Residue choices in a nanobody against a YorD domain-containing protein

The target is the bacteriophage SP-beta YorD domain-containing protein from Schleiferilactobacillus harbinensis.

Target sequence: MAETDTYKQVFMTYPVQQQDGNFYHIDYVPQYVPVEYPKTTDPIPSELQGKIPKYDWQTSEWIDSQIDPTTAAITALQANAALLMAQFSMIKSTLTGLQKQVASLTNPATTTTTKEA

Starting nanobody, numbered straight through from its first residue: DVQLVESGGGSVQAGGSLRLSCAASGRTFSLNNMAWFRQAPGKEREFVVAIKLISGRPSYADSVKGRFTISVDNAKDTVYLQMNSLKPEDTAVYYCAAAERGGIDESQYKYWGLGTQVTVSS

Predicted structure:
């Protein structure tokens, strides 16, 4: 059956701040799936726009986590930059390896000198 | 156990108003959320509005924002839905629902009333 054709948005909630600076992430589940802890469908109130919302399960409400959004944004950007630098480092290593292979093909005698190290 | 009884349904012309009530009785001390859902013939039940009983914070479906207002009387464990500027598309059976923890999805609601018919004619 094609019961998965319709999806609903839910908030997956966390008690601790995640790497993206949030206390939740948005998830999509099939319409027929019941929504239960730790997921909620409570909308984030507009009063929390510009804040870092956190879901309080004792009151069943979104609250202001009191975390500075600028600090959270900087942390997320720093994490993304670190991932990109790691990817760049891997690309540089691959390129260096290819450059050595090309050099070996154009100068066969140089490949025998790597064993002296 | 919790019982929910809706009232106030009826027929009205487009542009008119109705006020629905939902009275909760029984072991209501754990309830923090009450909501209205509606079901038109041949359609799936849809969210209309919810309210947090302690904070009084409402959440409205986009289709009813500005026209519907929910309020709560905690002394009587009763919620009211004031429906203004009614349209034929608002025609449905309106169900009251309650839970300790709610939201905009019907699966989050444990207790349900039997429903009250609202008919809006053009």
């Amino acid at each position: 059956m094609a019961e998965t054709d319709t999806y609903k948005q839910v908030f997956m909630t966390y008690p601790v701040q995640q790497q993206d600076g949030n206390f939740y992430h948005i998830d999509y589940v099939p319409q027929y799936v019941p929504v239960e802890y730790p997921k909620t469908t409570d909308p984030i109130p507009s009063e929390l726009q510009g804040k870092i919302p956190k879901y309080d399960w004792q009151t069943s409400e979104w609250i202001d986590s009191q975390i500075d959004p600028t600090t959270a944004a900087i942390t997320a950007l720093q994490a993304n930059a670190a991932l990109l630098m790691a990817q760049f480092s891997m690309i540089k290593s691959t390129l260096t390896g290819l450059q050595k292979q090309v050099a070996s093909l154009t100068n066969p005698a140089t490949t025998t000198t790597t064993k002296e190290a | 156990d919790v019982q929910l009884v809706e009232s106030g349904g009826g027929s009205v012309q487009a542009g008119g108003s109705l006020r629905l009530s939902c009275a909760a009785s029984g072991r209501t001390f754990s309830l923090n959320n009450m909501a209205w859902f509606r079901q038109a013939p041949g359609k799936e039940r849809e969210f209309v509005v919810a309210i947090k009983l302690i904070s009084g914070r409402p959440s409205y479906a986009d289709s009813v924002k500005g026209r519907f207002t929910i309020s709560v009387d905690n002394a009587k464990d009763t919620v009211y839905l004031q429906m203004n500027s009614l349209k034929p598309e608002d025609t449905a059976v309106y169900y009251c629902a309650a839970a300790e923890r709610g939201g905009i999805d019907e699966s989050q609601y444990k207790y349900w009333g039997l429903g009250t018919q609202v008919t809006v004619s053009s």

Every structure and every change in binding described here is computed; none has been measured.

1. The first variant carries R101Y, in CDR3 of the binder, and its predicted affinity is higher than that of the starting design. Arg101 packs on the target's Trp57, and Tyr101 keeps that contact. An aromatic ring is probably a better partner for tryptophan than a charged, flexible chain. Nearby, the binder's Asn33 and Lys52 each gain a hydrogen bond to target Ser60, and the backbone of Gly102 gains one to Thr40. In exchange, Asn32 loses its hydrogen bond to the backbone of Thr59, and Ile104 no longer packs on Thr41. R101Y is kept, and the variant becomes the working design.

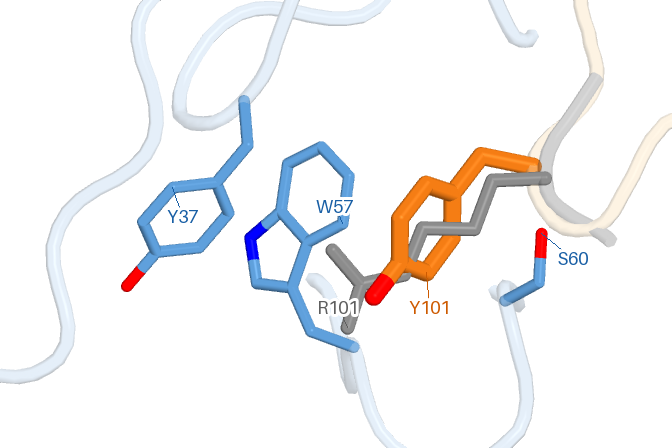
Close-up of R101Y with target residues Tyr37, Trp57 and Ser60; the old side chain is gray, the new one orange and the target blue. Only one of the repeated predictions is pictured each time, with dashes for its possible hydrogen bonds; only those that persist from model to model count as bonds in the text.

2. The next variant tests S107L, also in CDR3. The edit is predicted to be damaging, by a plain margin. In the working design, the side chain of Ser107 hydrogen-bonds to the backbone of target Val35 and packs on Pro34. Leu107 still packs on Pro34 and adds Tyr32, but a hydrocarbon side chain cannot make the hydrogen bond, which likely costs more than the extra packing returns. Asp105 also loses its packing on Val35, and Gly102 its backbone hydrogen bond to Thr40. Serine stays at 107.

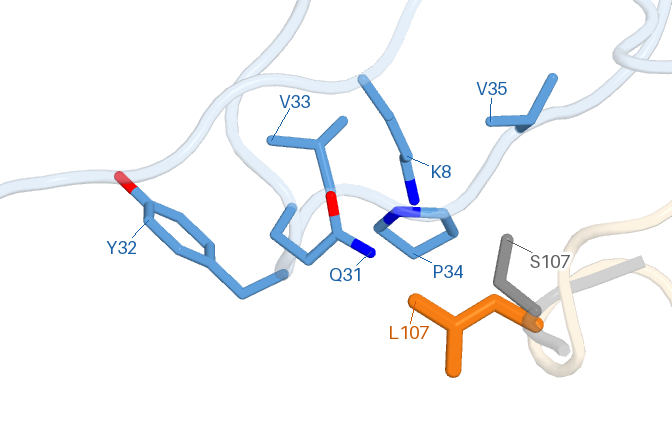
Close-up of S107L with target residues Lys8, Gln31, Tyr32, Val33, Pro34 and Val35.

3. S59R places an arginine in CDR2, and predicted affinity is far lower. Ser59 sits at the edge of the interface, only grazing the target's Pro43. With arginine there, the model no longer settles on a dependable placement of the binder. Proline offers a positive charge no partner, but a contact this light does not by itself explain so large a loss. The working design keeps Ser59.

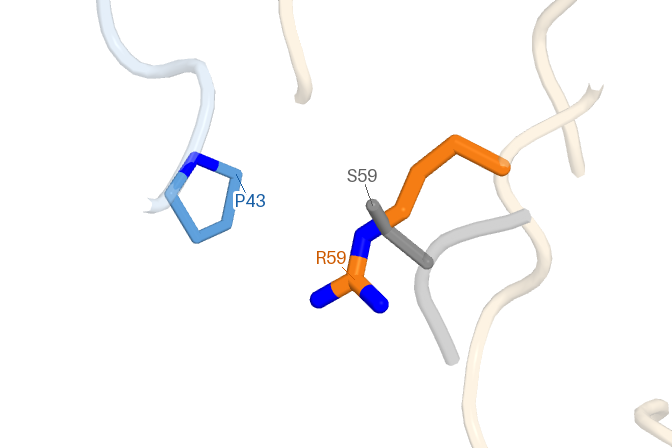
Close-up of S59R with target residue Pro43.

4. I104Y, in CDR3, is predicted to be severely damaging. Ile104 contributes in two ways: its backbone hydrogen-bonds to target Thr41, and its side chain packs on Pro43. The variant has no reliable modelled pose, so neither contact can be counted on. Tyrosine is considerably larger than isoleucine, and the likeliest reading is that the added bulk is poorly accommodated here. The edit is set aside.

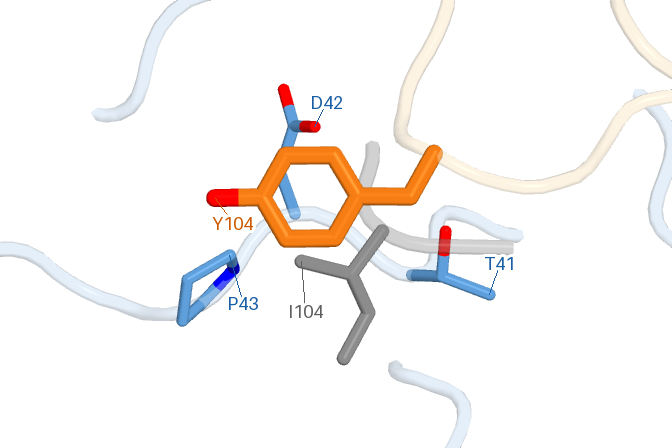
Close-up of I104Y with target residues Thr41, Asp42 and Pro43.

5. S107Y returns to the serine that faces Pro34 and Val35. Predicted affinity falls steeply, further below the working design than it did with leucine. Tyrosine, unlike leucine, has a hydroxyl group, so polarity alone does not account for the result. Size may: both replacements are larger than serine, and the larger of the two fares worse. The model gives no trustworthy position for Tyr107, and Ser107 remains.

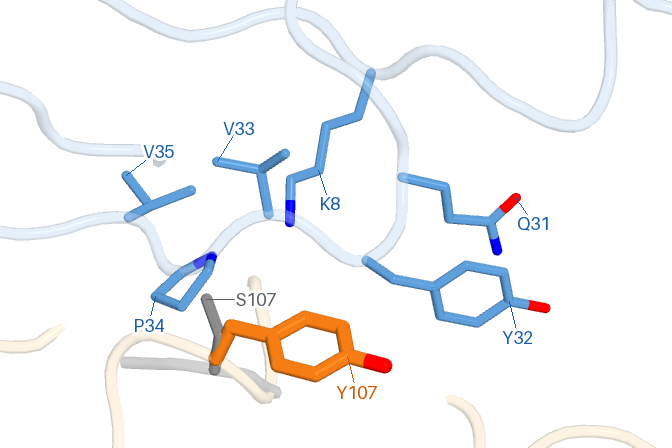
Close-up of S107Y with target residues Lys8, Gln31, Tyr32, Val33, Pro34 and Val35.

6. G103R adds a long, charged side chain to CDR3 where there was none, and the variant's predicted affinity is much lower. Gly103 lies close to target Thr41 and Asp42 but makes only slight contact with them. Arginine near an aspartate might look attractive on charge alone, yet the predicted complex loses its definition. A plausible reason is that there is little room for a side chain at this point. Glycine is retained.

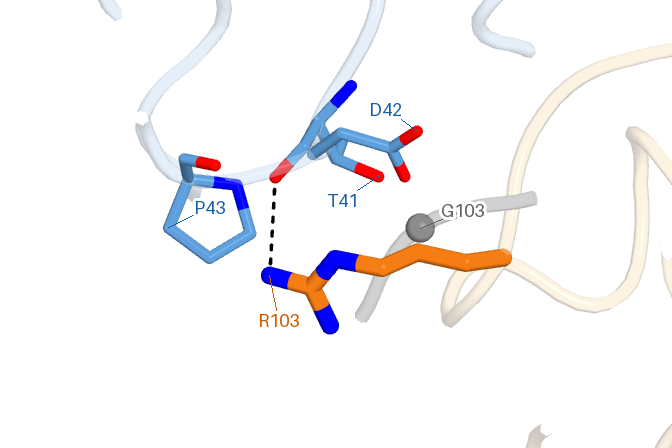
Close-up of G103R with target residues Thr41, Asp42 and Pro43.

7. I104F revisits the isoleucine that packs on Pro43, this time with a ring that has no hydroxyl. It too is predicted to be severely damaging, and again no dependable pose emerges. Phenylalanine is as nonpolar as isoleucine, so a loss of greasy character cannot be the explanation. What phenylalanine and tyrosine share is a bulky aromatic ring, which probably does not suit this site. The working design is unchanged.

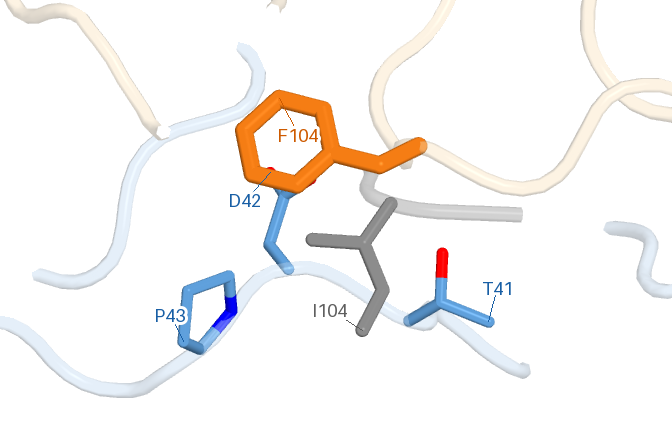
Close-up of I104F with target residues Thr41, Asp42 and Pro43.

8. With G102W, the glycine beside Tyr101 becomes tryptophan, and predicted affinity drops by a large margin. Gly102 contributes through its backbone, which hydrogen-bonds to target Thr40. A tryptophan could in principle still offer that backbone, but the model finds no convincing arrangement for it. The largest of the natural side chains may simply be too big for this stretch of the loop. Gly102 stays.

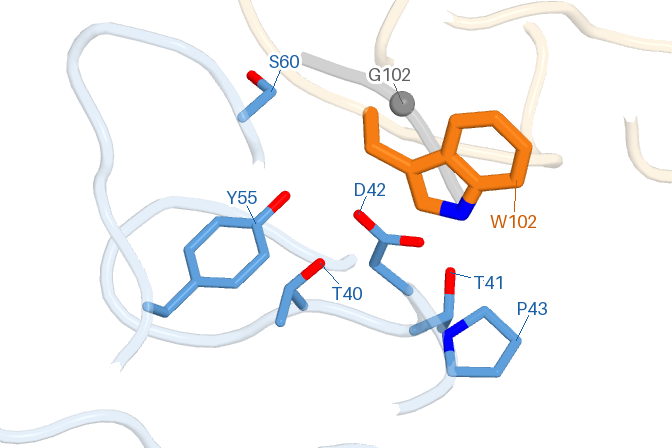
Close-up of G102W with target residues Thr40, Thr41, Asp42, Pro43, Tyr55 and Ser60.

9. G103Y tries an uncharged, aromatic side chain at the glycine near Thr41 and Asp42. The edit is predicted to be strongly damaging, just as arginine is at the same position. Since one replacement is charged and the other is not, charge is unlikely to be the common fault; bulk is the simpler inference. The binding pose is again left uncertain, and the edit is not adopted.

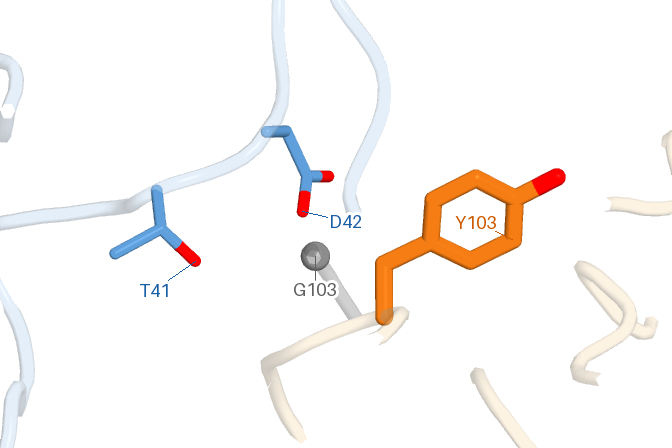
Close-up of G103Y with target residues Thr41 and Asp42.

10. D105R reverses the charge of a CDR3 residue, and predicted affinity is far lower. Asp105 is among the busiest residues of the binder: it forms a salt bridge with target Lys8, packs on Lys8, Val35 and Thr41, and hydrogen-bonds to Thr41 through its backbone. Arginine would set a positive charge against the positive Lys8, so repulsion is a reasonable explanation. No confident placement survives the change, and Asp105 is kept.

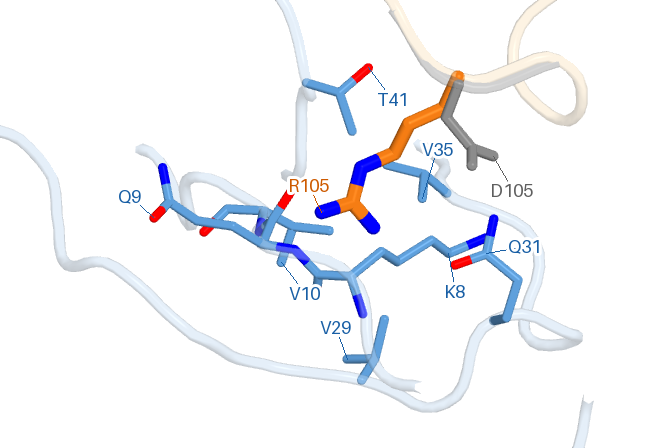
Close-up of D105R, with the variant laid onto the earlier design's pose, and target residues Lys8, Gln9, Val10, Val29, Gln31, Val35 and Thr41.

11. D105G removes the side chain at the same position altogether. It is predicted to be severely damaging as well. There is no like-charge repulsion to blame this time, but glycine can supply neither the salt bridge to Lys8 nor the side-chain packing, and that loss probably matters. The modelled complex becomes unreliable, so the working design carries on with aspartate.

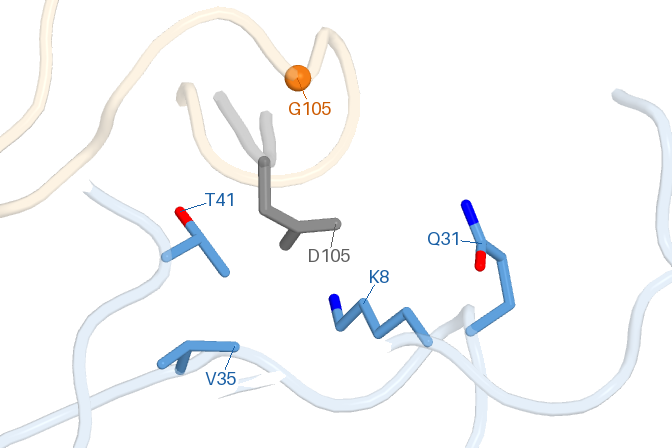
Close-up of D105G with target residues Lys8, Gln31, Val35 and Thr41.

12. N33Y moves attention to CDR1, and the outcome is a much lower predicted affinity. Asn33 hydrogen-bonds to target Ser60 in the working design. Tyrosine can also form hydrogen bonds, so lost polarity is not an obvious cause; its greater size is a likelier one, though the model offers no settled pose in which to check this. Asn33 is left in place.

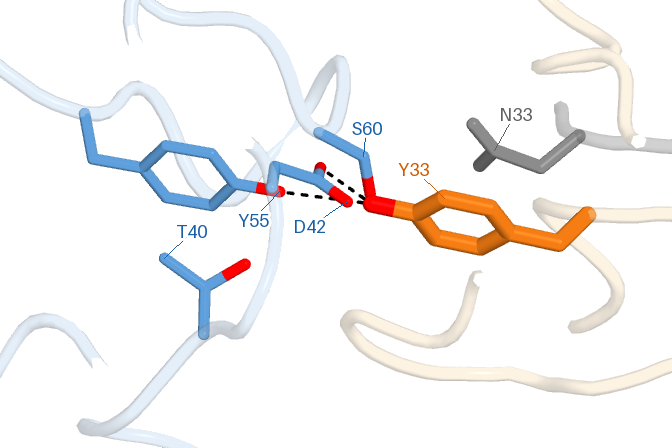
Close-up of N33Y with target residues Thr40, Asp42, Tyr55 and Ser60.

13. N32R changes the neighboring CDR1 residue, and predicted affinity is higher. Asn32 touches target Gln58, Thr59 and Ser60 only lightly. Arg32 packs on Thr59 and Ser60, and its side chain hydrogen-bonds to the backbone of Gln58. A longer side chain with several hydrogen-bonding groups plausibly makes more of this polar strip. The edit is carried forward, so the working design now holds R101Y/N32R.

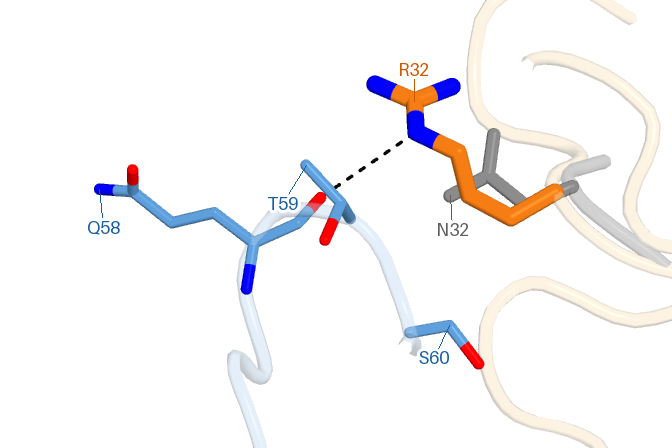
Close-up of N32R with target residues Gln58, Thr59 and Ser60.

14. D105T offers a small polar side chain in place of the aspartate that pairs with Lys8. Predicted affinity is again far lower, with no well-defined complex. Threonine can hydrogen-bond but has no negative charge, and so cannot form the salt bridge. Arginine, glycine and threonine all lack that charge, which makes its loss the most consistent explanation across the three variants. Aspartate stays at 105.

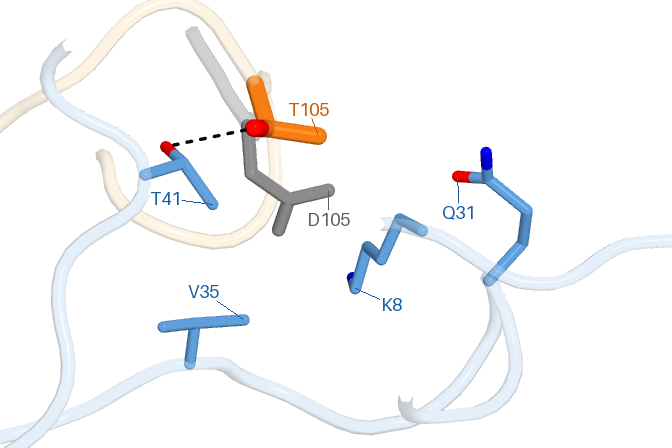
Close-up of D105T with target residues Lys8, Gln31, Val35 and Thr41.

15. A99G trims a single methyl group near the start of CDR3, and the edit is predicted to be advantageous. Neither Ala99 nor Gly99 makes a lasting contact with the target, so any effect must be indirect. Elsewhere, Gln108 gains a hydrogen bond to Thr40 but loses its packing on Thr41, Arg32 stops packing on Ser60, and Gly102 loses its backbone hydrogen bond to Thr40. This mixed exchange does not explain the gain. The edit is adopted nonetheless, giving R101Y/N32R/A99G.

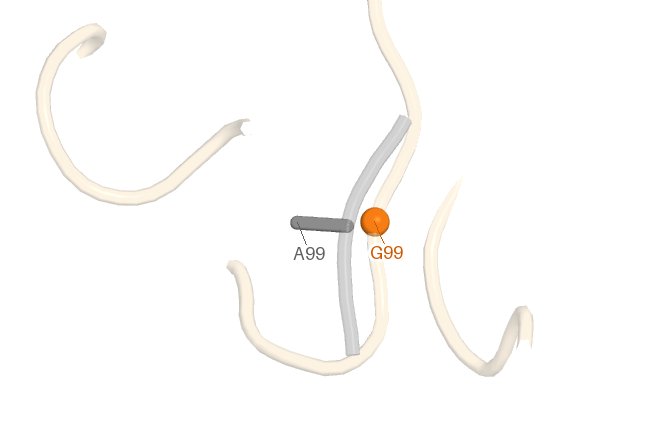
Close-up of A99G, with no target residue close enough to be drawn.

16. K52Q replaces a CDR2 lysine with an uncharged side chain, and it is predicted to be severely damaging. Lys52 forms a salt bridge with target Asp42, hydrogen-bonds to both the side chain and the backbone of Ser60, and packs on Glu61. Glutamine can still hydrogen-bond, but it cannot pair with Asp42 as a charge, which is the probable weakness. The model loses confidence in the pose, and Lys52 is retained.

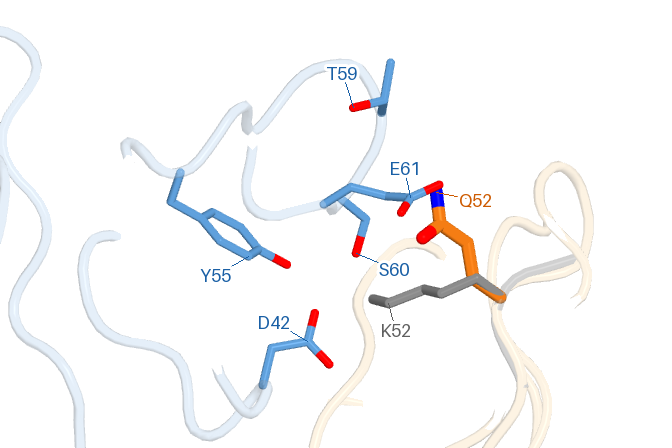
Close-up of K52Q, with the variant laid onto the earlier design's pose, and target residues Asp42, Tyr55, Thr59, Ser60 and Glu61.

17. Q108S shortens a polar residue late in CDR3, and predicted affinity is lower, though it does not collapse. Gln108 packs on Val35 and Thr40 and hydrogen-bonds to Thr40 and to Thr41, including the latter's backbone. Ser108 keeps only a hydrogen bond to the backbone of Val35, perhaps because it is too short to reach the rest. Ser59 now packs on Pro43, Gly103 gains a backbone hydrogen bond to Asp42, and Ile104 shifts its packing from Pro43 to Thr41, but these changes do not make up the difference. Glutamine is kept.

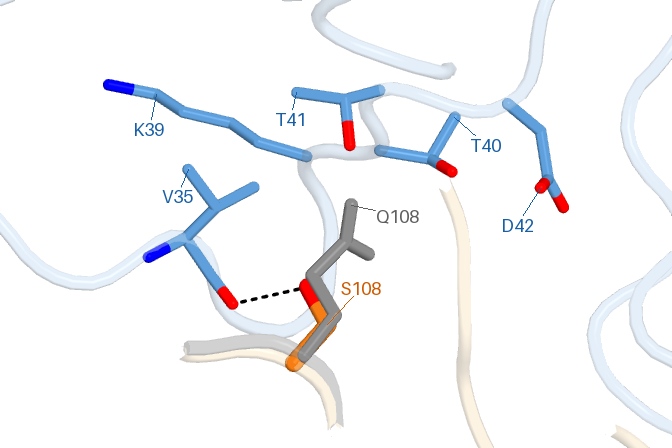
Close-up of Q108S with target residues Val35, Lys39, Thr40, Thr41 and Asp42.

18. S59Y puts an aromatic residue at the CDR2 position where arginine was tried earlier. It is predicted to be tolerated, with affinity about the same as the working design's. Tyr59 packs on Pro43, which Ser59 barely reaches, and Arg32 regains its packing on Ser60, yet neither gain registers as an improvement. Size alone therefore does not rule out a residue here, and arginine's charge may be what set it apart. With no advantage shown, Ser59 stays.

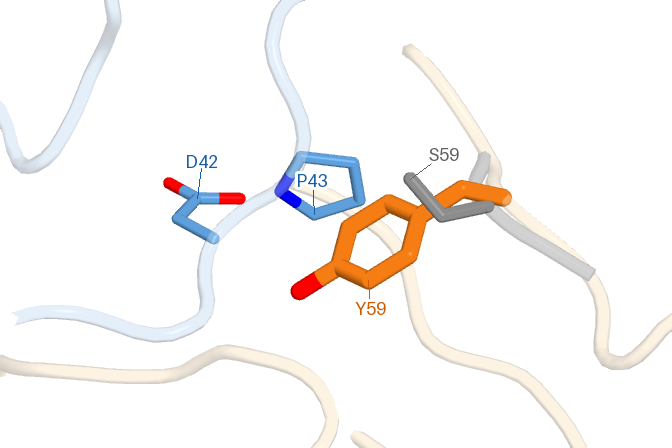
Close-up of S59Y with target residues Asp42 and Pro43.

The best design overall is the one carrying R101Y/N32R/A99G, and its predicted affinity is far higher than that of the starting nanobody. Confidence in its modelled interface is moderate.

Final design: DVQLVESGGGSVQAGGSLRLSCAASGRTFSLRNMAWFRQAPGKEREFVVAIKLISGRPSYADSVKGRFTISVDNAKDTVYLQMNSLKPEDTAVYYCAAGEYGGIDESQYKYWGLGTQVTVSS

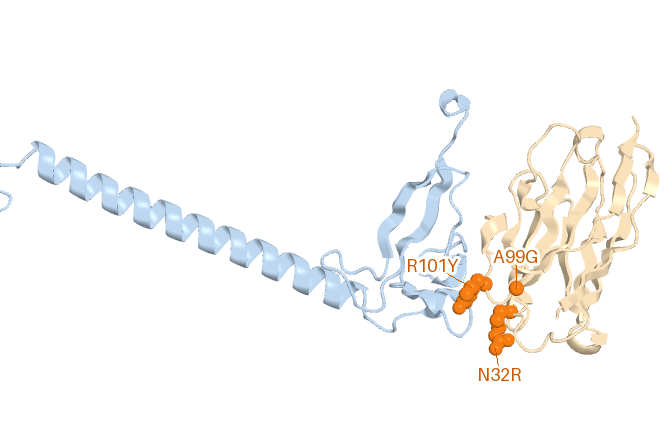
The whole final complex, with the target pale blue, the binder pale orange and the side chains that differ from the start shown as orange spheres.

What this target wants from a binder

The predictions favor a binder that matches charge at two places. A negative side chain at 105 faces the target's Lys8, and every replacement tried there is predicted to be severely damaging. A positive one at 52 faces Asp42, where uncharged glutamine fails. Between them, the target's Thr40 to Pro43 loop favors a compact CDR3: glycine at 102 and 103, and isoleucine rather than an aromatic ring at 104.

At 107, a small polar residue suits Pro34 and the backbone of Val35; leucine is predicted to be worse and tyrosine much worse. At 108, a side chain long enough to hydrogen-bond with Thr40 and Thr41 is favored over serine. An aromatic residue at 101 suits Trp57, asparagine at 33 suits Ser60, and arginine at 32 makes use of the strip from Gln58 to Ser60.

Two lessons are less certain. Glycine at 99 is predicted to help without any direct contact to show why. Position 59 accepts serine or tyrosine equally well but not arginine, so it seems a poor place to look for large gains. Ser55 and Arg57, which engage Glu61 and Glu47 in the final model, were never varied, so their importance remains untested.

The predictions advise against bulk at 102, 103, 104 and 107, and against giving up the charges at 52 and 105.